# Fitting a nanobody to an apolar patch on a polyketide cyclase

A protein surface rich in leucine, proline and phenylalanine offers few partners for hydrogen bonds, so a binder must recognize it largely by shape. Such a site on a polyketide cyclase from Alphaproteobacteria was the target of this nanobody design. All structures and effects on binding came from computation, and none were measured.

Target sequence: MSIIHKIDIDASKEAVFALYEDVKSWSLWDSETEAVHLAEGLRPGAEGWLKTRKGPKARIVVSEVVQGRSFTVLGLLPFCQMHFGHELESKGTRTTVTHWVRFTGPLAFLFRLMIGSGIDATLPNTLIGLKRASENTGAGA

Starting nanobody: QVQLVESGGGLVQAGGSLRLSCAASGSSSSIDNAGWYRQAPGKQRELVAAIIYPTLIYYADSVKGRFTLSRDNAKNTVYLQMNSLKPEDTAVYYCNVPPSSSYWGQGTQVTVSS

Computed backbone of the complex, before any changes:
């Protein structure tokens, strides 16, 4: 079972992707992120950590980046990986953004039961924050 | 740089018991998360028991009630007590300490005869 949420943003996908690339901005526009550290930025293999407002600090790894189109961040749990997928699709002058979450590993079922509903409930807030930030900073977009 | 050494396997009759040990060396900190996997011939490695900090313990359904996972932080050692052993428990048993420091050693063979 996958967790999937979408939002339409009145900005170009380049403008939206720039906010993702600006990792230090994540805690500013995403109400669910308290702090993040990713010293090498949004690059495949980059390692760091992310602290959600209600959860513990978790190690993260960037697994895939397709410039301007998509990326995946792994959240590392004991015997489990959370995949946080992000996809952008242009619709004329607007962008549809999809966030999806998938759990893998031998304890994926356990962590999905423990924390999956919380993630499902909070992803729309993340997308709303991204929309607001993208539309407010995209004067030239 | 943590090294993990499994021991305690052997040949035992069905209904018997064995205690596996996983000793960690080269680390000054306690082991927070640890698990035991097993792999029978021709099968994929499966997680059978895990301790997840601070107090969560997982057992696979096939071993629940028969296997007990414990740890001794003073010795940096994790134990798997296996009781009421069945021929289906025959496998090579591996311990593992996530995350990226994971290293698969030689494991310890457990053979349960009928």
């Amino acid at each position: 079972m996958s967790i999937i949420h979408k939002i339409d943003i009145d900005a170009s996908k380049e403008a939206v992707f720039a906010l993702y690339e600006d990792v230090k901005s994540w805690s500013l526009w995403d109400s669910e992120t308290e702090a993040v550290h990713l010293a090498e930025g949004l690059r495949p293999g980059a390692e760091g950590w992310l602290k959600t407002r209600k959860g513990p600090k978790a190690r993260i790894v960037v697994s895939e980046v397709v410039q301007g189109r998509s990326f995946t961040v792994l959240g590392l749990l004991p015997f489990c990986q959370m995949h946080f997928g992000h996809e952008l699709e242009s619709k004329g002058t607007r962008t549809t953004v999809t966030h999806w979450v998938r759990f893998t590993g031998p304890l994926a079922f356990l962590f999905r039961l423990m924390i999956g509903s919380g993630i499902d409930a909070t992803l729309p807030n993340t997308l709303i924050g991204l929309k607001r930030a993208s539309e407010n900073t995209g004067a030239g977009a | 740089q943590v090294q993990l050494v499994e021991s305690g396997g052997g040949l035992v009759q069905a209904g018997g018991s064995l205690r596996l040990s996983c000793a960690a060396s080269g680390s000054s900190s306690s082991i927070d998360n640890a698990g035991w996997y097993r792999q029978a011939p021709g099968k994929q490695r499966e997680l059978v028991a895990a301790i997840i900090y601070p107090t969560l313990i997982y057992y696979a359904d096939s071993v629940k009630g028969r296997f007990t996972l414990s740890r001794d932080n003073a010795k940096n050692t994790v134990y798997l007590q296996m009781n009421s052993l069945k021929p289906e428990d025959t496998a090579v048993y591996y311990c593992n300490v996530p995350p990226s420091s994971s290293y698969w050693g030689q494991g310890t063979q457990v053979t349960v005869s009928s």

Residues are numbered sequentially along each chain, without an antibody numbering scheme, and belong to the nanobody unless assigned to the target. Initially, Tyr37, Leu47, Ala50, Ile52 and Pro98 surrounded target Phe79, Asn33 met target Pro78, and Tyr58 lay against target Leu107 and Phe109. Each mutant was built on and compared with the baseline, the best design up to that point. Mutations were carried forward only where stated.

## The binding loops around target Pro78 and Phe79

Proline in place of Ala34 (CDR1), methionine in place of Tyr58 (CDR2) and alanine in place of Ser100 (CDR3) were together predicted to impair binding severely. No reliable pose emerged. Proline may have distorted the backbone near target Phe79, or methionine may have covered target Leu107 and Phe109 less well than a ring, but the effects could not be separated.

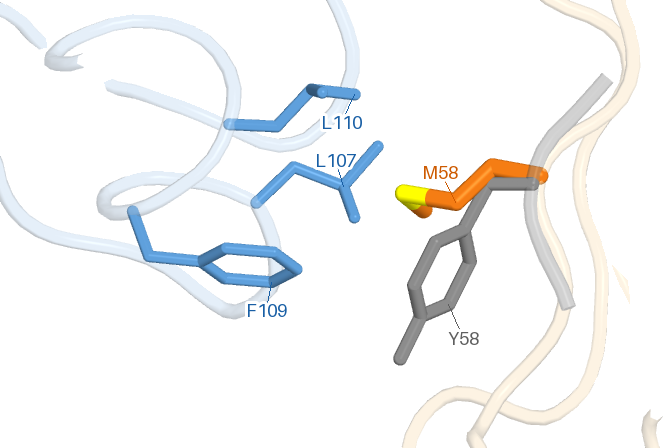
Methionine (orange, new) in place of Tyr58 (gray, old), overlaid on the baseline pose with target Leu107, Phe109 and Leu110 (blue). Only one of the repeated predictions is pictured each time, with dashes for its possible hydrogen bonds; a bond that most other predictions lack is treated as absent in the text.

Aspartate in place of Pro98 in CDR3 was predicted to impair binding. Proline had rested against target Pro78 and Phe79, whereas aspartate found no stable partner. Pro99 picked up contact with target Phe79 and Ile52 lost it. A carboxylate is costly to strip of water, which probably made it a poor match for these apolar rings.

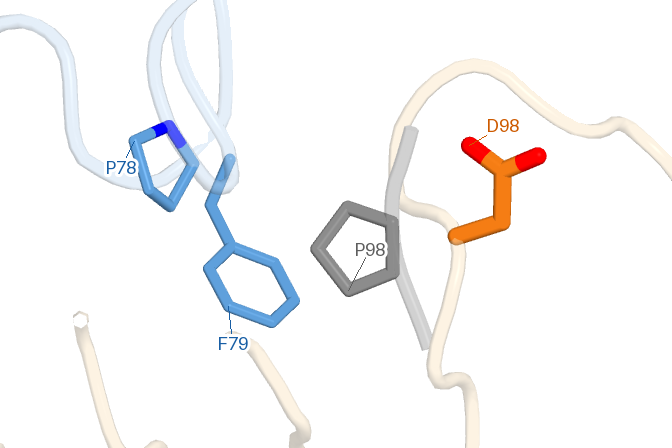
Aspartate in place of Pro98, with target Pro78 and Phe79.

With tyrosine in place of Gly35 in CDR1, predicted binding fell sharply, and the complex could not be modelled with confidence. Glycine had only grazed target Phe79. Its lack of a side chain may have left room that a bulky ring would block.

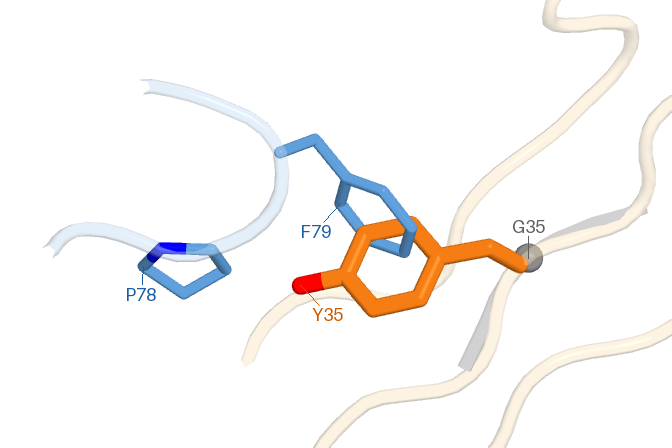
Tyrosine in place of Gly35, overlaid on the baseline pose with target Pro78 and Phe79.

Tyrosine in place of Asn33, also in CDR1, was predicted to impair binding greatly. Asparagine had lain against target Pro78, but the mutant had no dependable pose. Aromatic rings often stack well on proline, so the likely difficulty here was space.

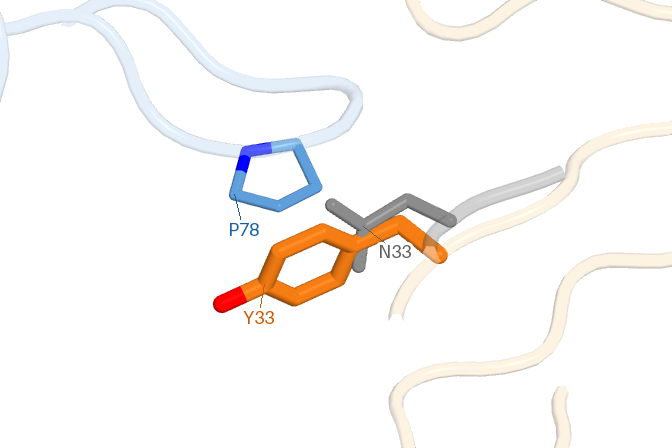
Tyrosine in place of Asn33, with target Pro78.

Phenylalanine in place of Pro98 was predicted to improve binding, and this mutant became the baseline. The ring kept contact with target Pro78, left target Phe79 and reached target Leu76 and Leu77. Covering these leucines probably explained the gain. Ile52 lost target Phe79 here as it had with aspartate, so that loss did not distinguish the two outcomes.

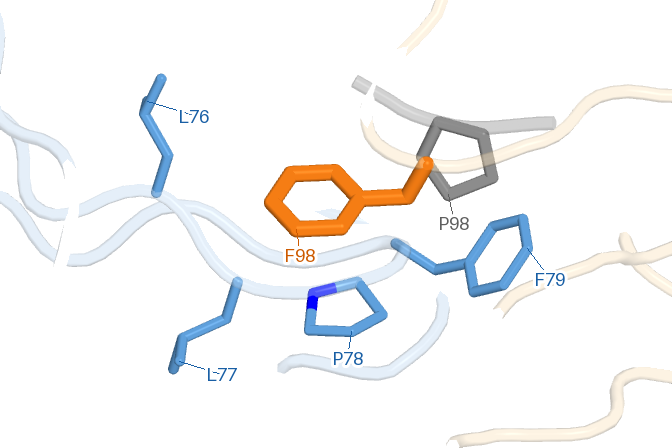
Phenylalanine in place of Pro98, with target Leu76, Leu77, Pro78 and Phe79.

Glycine in place of Ser100 left predicted binding essentially unchanged. Neither residue touched the target consistently, suggesting that the hydroxyl contributed little on this baseline.

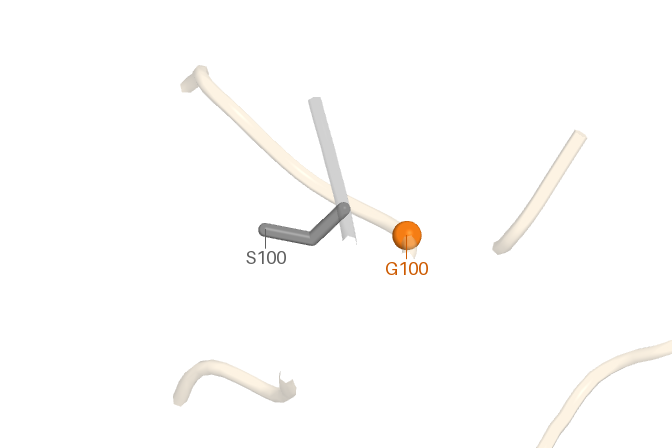
Glycine in place of Ser100, with no target residue near enough to be drawn.

## CDR1 and its neighbors

Serine in place of Asn33 was predicted to weaken binding. It still met target Pro78, and Leu56 gained contact with target Met114, so the contacts did not explain the decline. Since tyrosine had also fared poorly, asparagine may have offered a particular size or support for the loop.

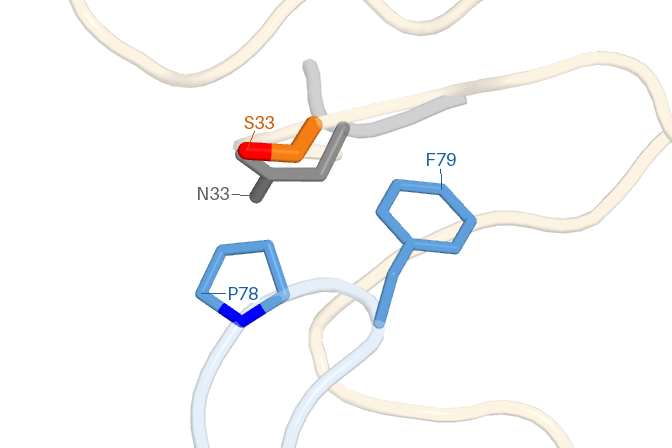
Serine in place of Asn33, with target Pro78 and Phe79.

A mutant with glutamate in place of Ala34, phenylalanine in place of Asn96 and glutamine in place of Pro99 was predicted to bind far less well. No credible pose was found. Ala34 and Asn96 had lightly touched target Phe79, and Pro99 target Arg59. Added charge or bulk near target Phe79 was a plausible cause, although no mutation was isolated.

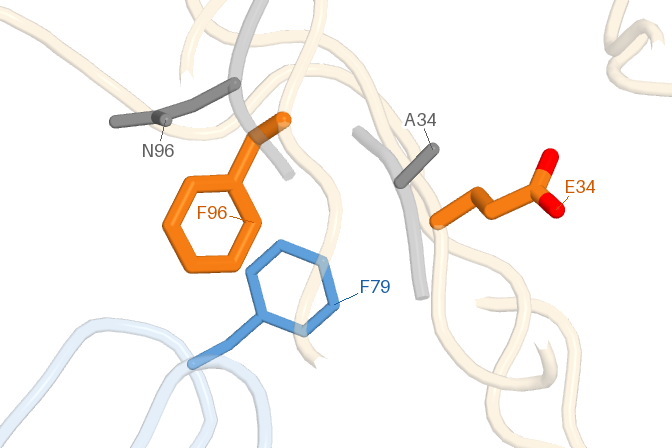
Phenylalanine in place of Asn96 and glutamate in place of Ala34, with target Phe79.

Glycine in place of Ala34 lowered predicted binding. The faint contact with target Phe79 persisted, and Leu56 again picked up target Met114. The cause may have lain within the nanobody, where removing a methyl group could loosen the base of CDR1.

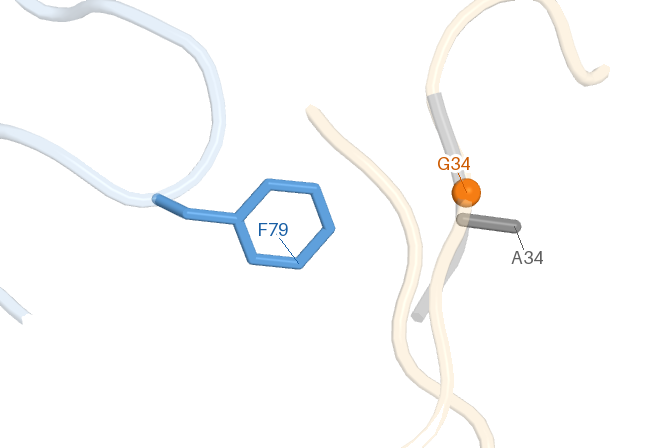
Glycine in place of Ala34, with target Phe79.

For aspartate in place of Ala34, the predicted loss of binding was large, and the model settled on no clear pose. Together with the glycine result, this suggested that the position beside target Phe79 suited a small apolar side chain and accommodated a charged one badly.

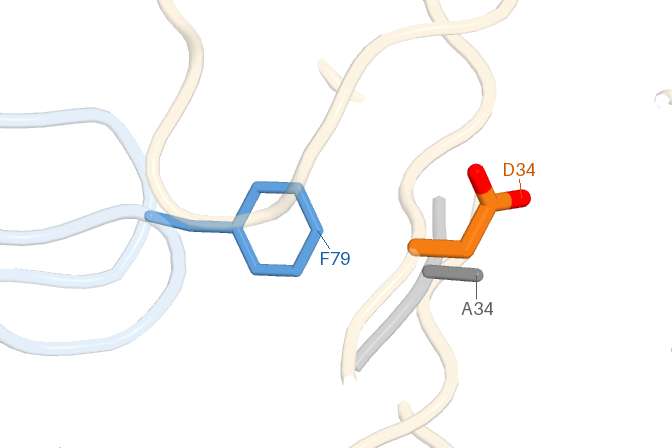
Aspartate in place of Ala34, overlaid on the baseline pose with target Phe79.

Glycine in place of Ala34, combined with valine in place of Ile52 in CDR2, was predicted to impair binding. Isoleucine had spanned target Pro78, Leu107 and Phe111, while the shorter valine retained only target Pro78. Because glycine alone had also been unfavorable, the decline could not be assigned to valine.

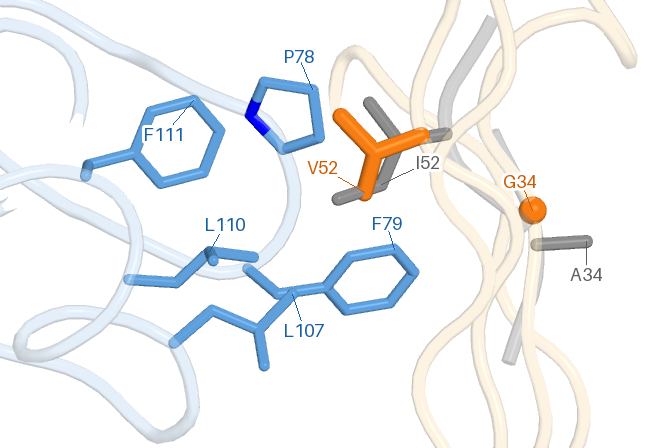
Valine in place of Ile52 and glycine in place of Ala34, with target Pro78, Phe79, Leu107, Leu110 and Phe111.

## CDR2, CDR3 and the rim of the patch

Phenylalanine in place of Leu56, leucine in place of Pro99 and arginine in place of Ser101 were jointly predicted to improve binding, and all entered the baseline. Phe56 lay on target Leu110, as leucine had, and Leu99 made no lasting contact. Arg101, unlike the serine before it, reached the target, forming a salt bridge with target Glu47 and leaning on target Arg59 despite their like charges. Ser100 gained a hydrogen bond to target Arg59, while Ile52 and Asn96 closed onto target Phe79. Either the polar contacts or the tighter packing could have helped, and no single mutation could be credited.

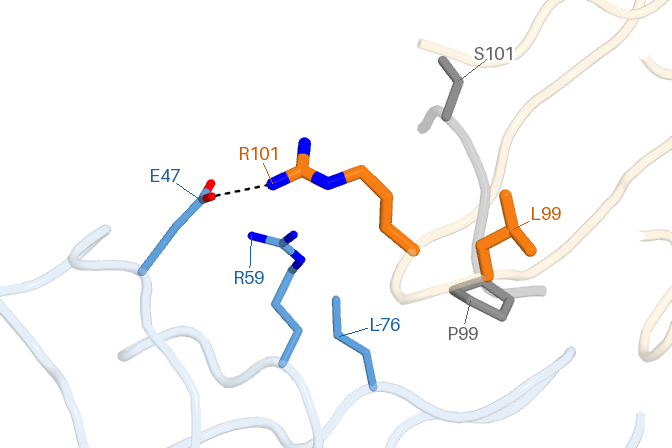
Arginine in place of Ser101 and leucine in place of Pro99, with the previous nanobody overlaid on the new pose beside target Glu47, Arg59 and Leu76.

Phenylalanine in place of Tyr53 in CDR2 made no appreciable difference to predicted binding. Neither ring engaged the target steadily, so the hydroxyl appeared dispensable.

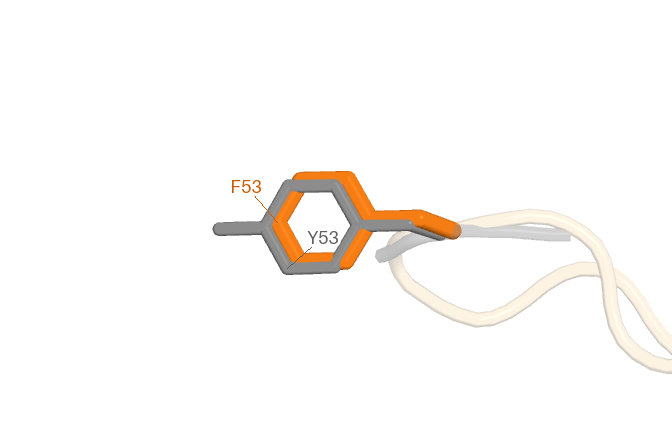
Phenylalanine in place of Tyr53, with no target residue near enough to be drawn.

Valine in place of Ile52 with glycine in place of Ser100 was predicted to strengthen binding, and the pair was carried forward. Valine kept target Phe79 and gained target Leu110, giving up target Pro78, Leu107 and Phe111. Gly100 lost the hydrogen bond and merely brushed target Arg59 and Leu76. Arg101 also no longer held its salt bridge. Smaller residues may have let the surfaces settle together better, but neither mutation was tested alone on this baseline.

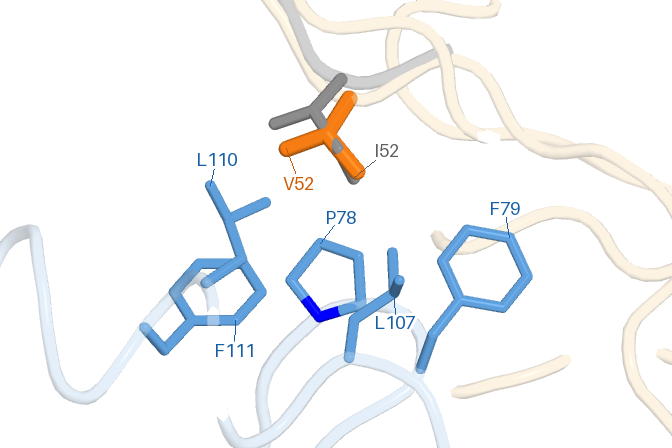
Valine in place of Ile52, with target Pro78, Phe79, Leu107, Leu110 and Phe111.

## Side chains over the apolar center

Tryptophan in place of Tyr58 with isoleucine in place of Phe98 was predicted to impair binding markedly. Tryptophan preserved the contacts with target Leu107 and Phe109. Isoleucine touched target Pro78 and Phe79, as the original proline had, and missed target Leu76 and Leu77. Tyr37 also lost target Pro106, Val52 lost target Leu110, and Asn96 lost target Phe79. The result fitted a need for an aromatic ring's reach at position 98, although tryptophan's bulk may have contributed.

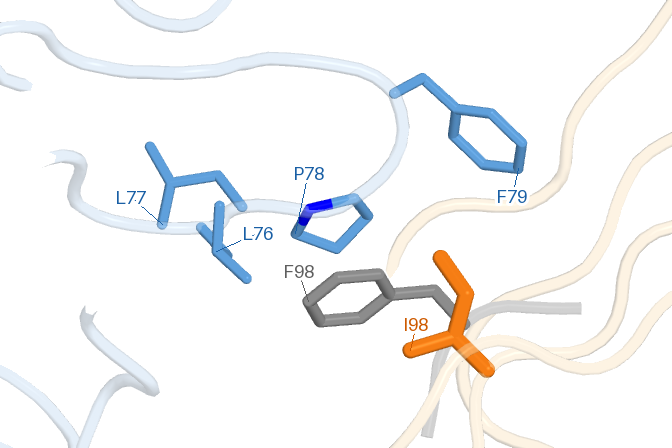
Isoleucine in place of Phe98, with target Leu76, Leu77, Pro78 and Phe79.

Alanine in place of Val52 caused a steep drop in predicted binding. Valine had fitted against target Phe79 and Leu110, whereas alanine only skimmed target Leu107 and Leu110. A methyl group was probably too small to fill the space that either branched side chain had occupied.

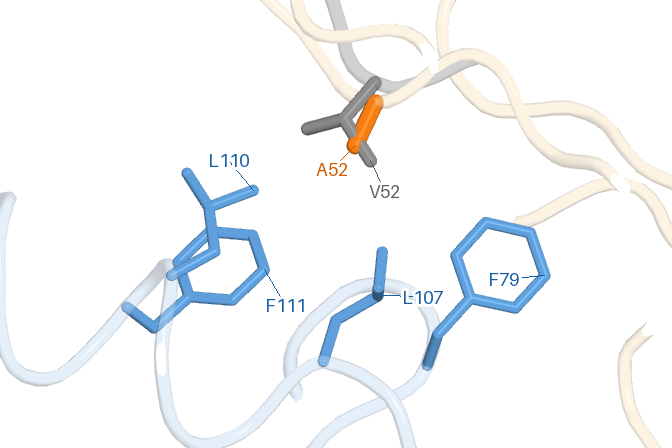
Alanine in place of Val52, with target Phe79, Leu107, Leu110 and Phe111.

Isoleucine in place of Asn33, valine in place of Gly35 and phenylalanine in place of Arg101 were together predicted to impair binding heavily. The mutant yielded no trustworthy pose. Arg101 had only grazed target Arg59 and Leu76, so crowding of CDR1 against target Pro78 and Phe79 seemed the likelier cause. This agreed with the tyrosine mutants at positions 33 and 35, but remained an inference.

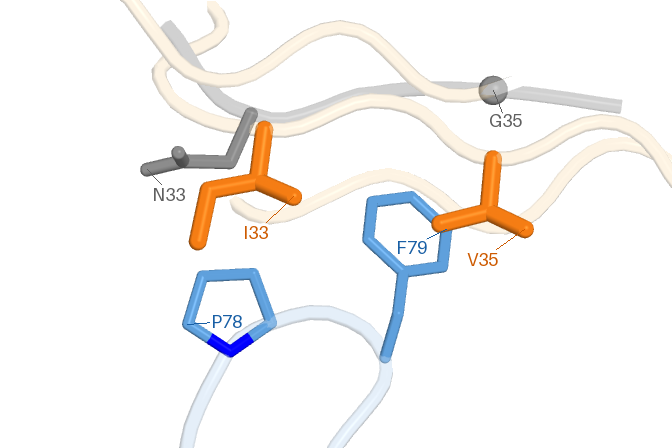
Isoleucine in place of Asn33 and valine in place of Gly35, overlaid on the baseline pose with target Pro78 and Phe79.

## The resulting interface

The best design carried Val52, Phe56, Phe98, Leu99, Gly100 and Arg101. It was predicted to bind far better than the starting nanobody, and its interface was modelled with confidence.

Final nanobody: QVQLVESGGGLVQAGGSLRLSCAASGSSSSIDNAGWYRQAPGKQRELVAAIVYPTFIYYADSVKGRFTLSRDNAKNTVYLQMNSLKPEDTAVYYCNVFLGRSYWGQGTQVTVSS

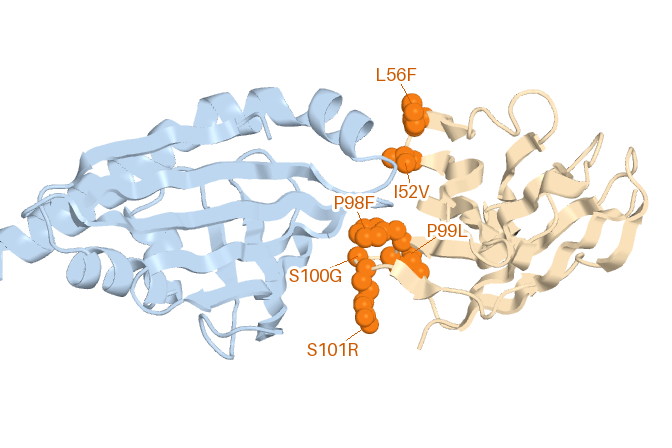
The final complex, with the target in pale blue, the nanobody in pale orange and side chains that differ from the start as orange spheres.

The predictions favored close, largely apolar enclosure of target Phe79 by Tyr37, Leu47, Ala50, Val52 and Asn96, although the first three were never varied. They also favored an aromatic ring at position 98 to cover target Leu76, Leu77 and Pro78, and a branched aliphatic side chain at position 52. Phe56 on target Leu110 and Tyr58 on target Leu107 and Phe109 completed the interface, though neither was tested alone. Position 53 tolerated loss of its hydroxyl, and the polar contacts at positions 100 and 101 did not need to persist.

In CDR1, the predictions favored keeping the compact Asn33, Ala34 and Gly35. They argued against bulky rings at positions 33 and 35, negative charge at 34 and 98, and trimming position 33 to serine, 34 to glycine or 52 to alanine.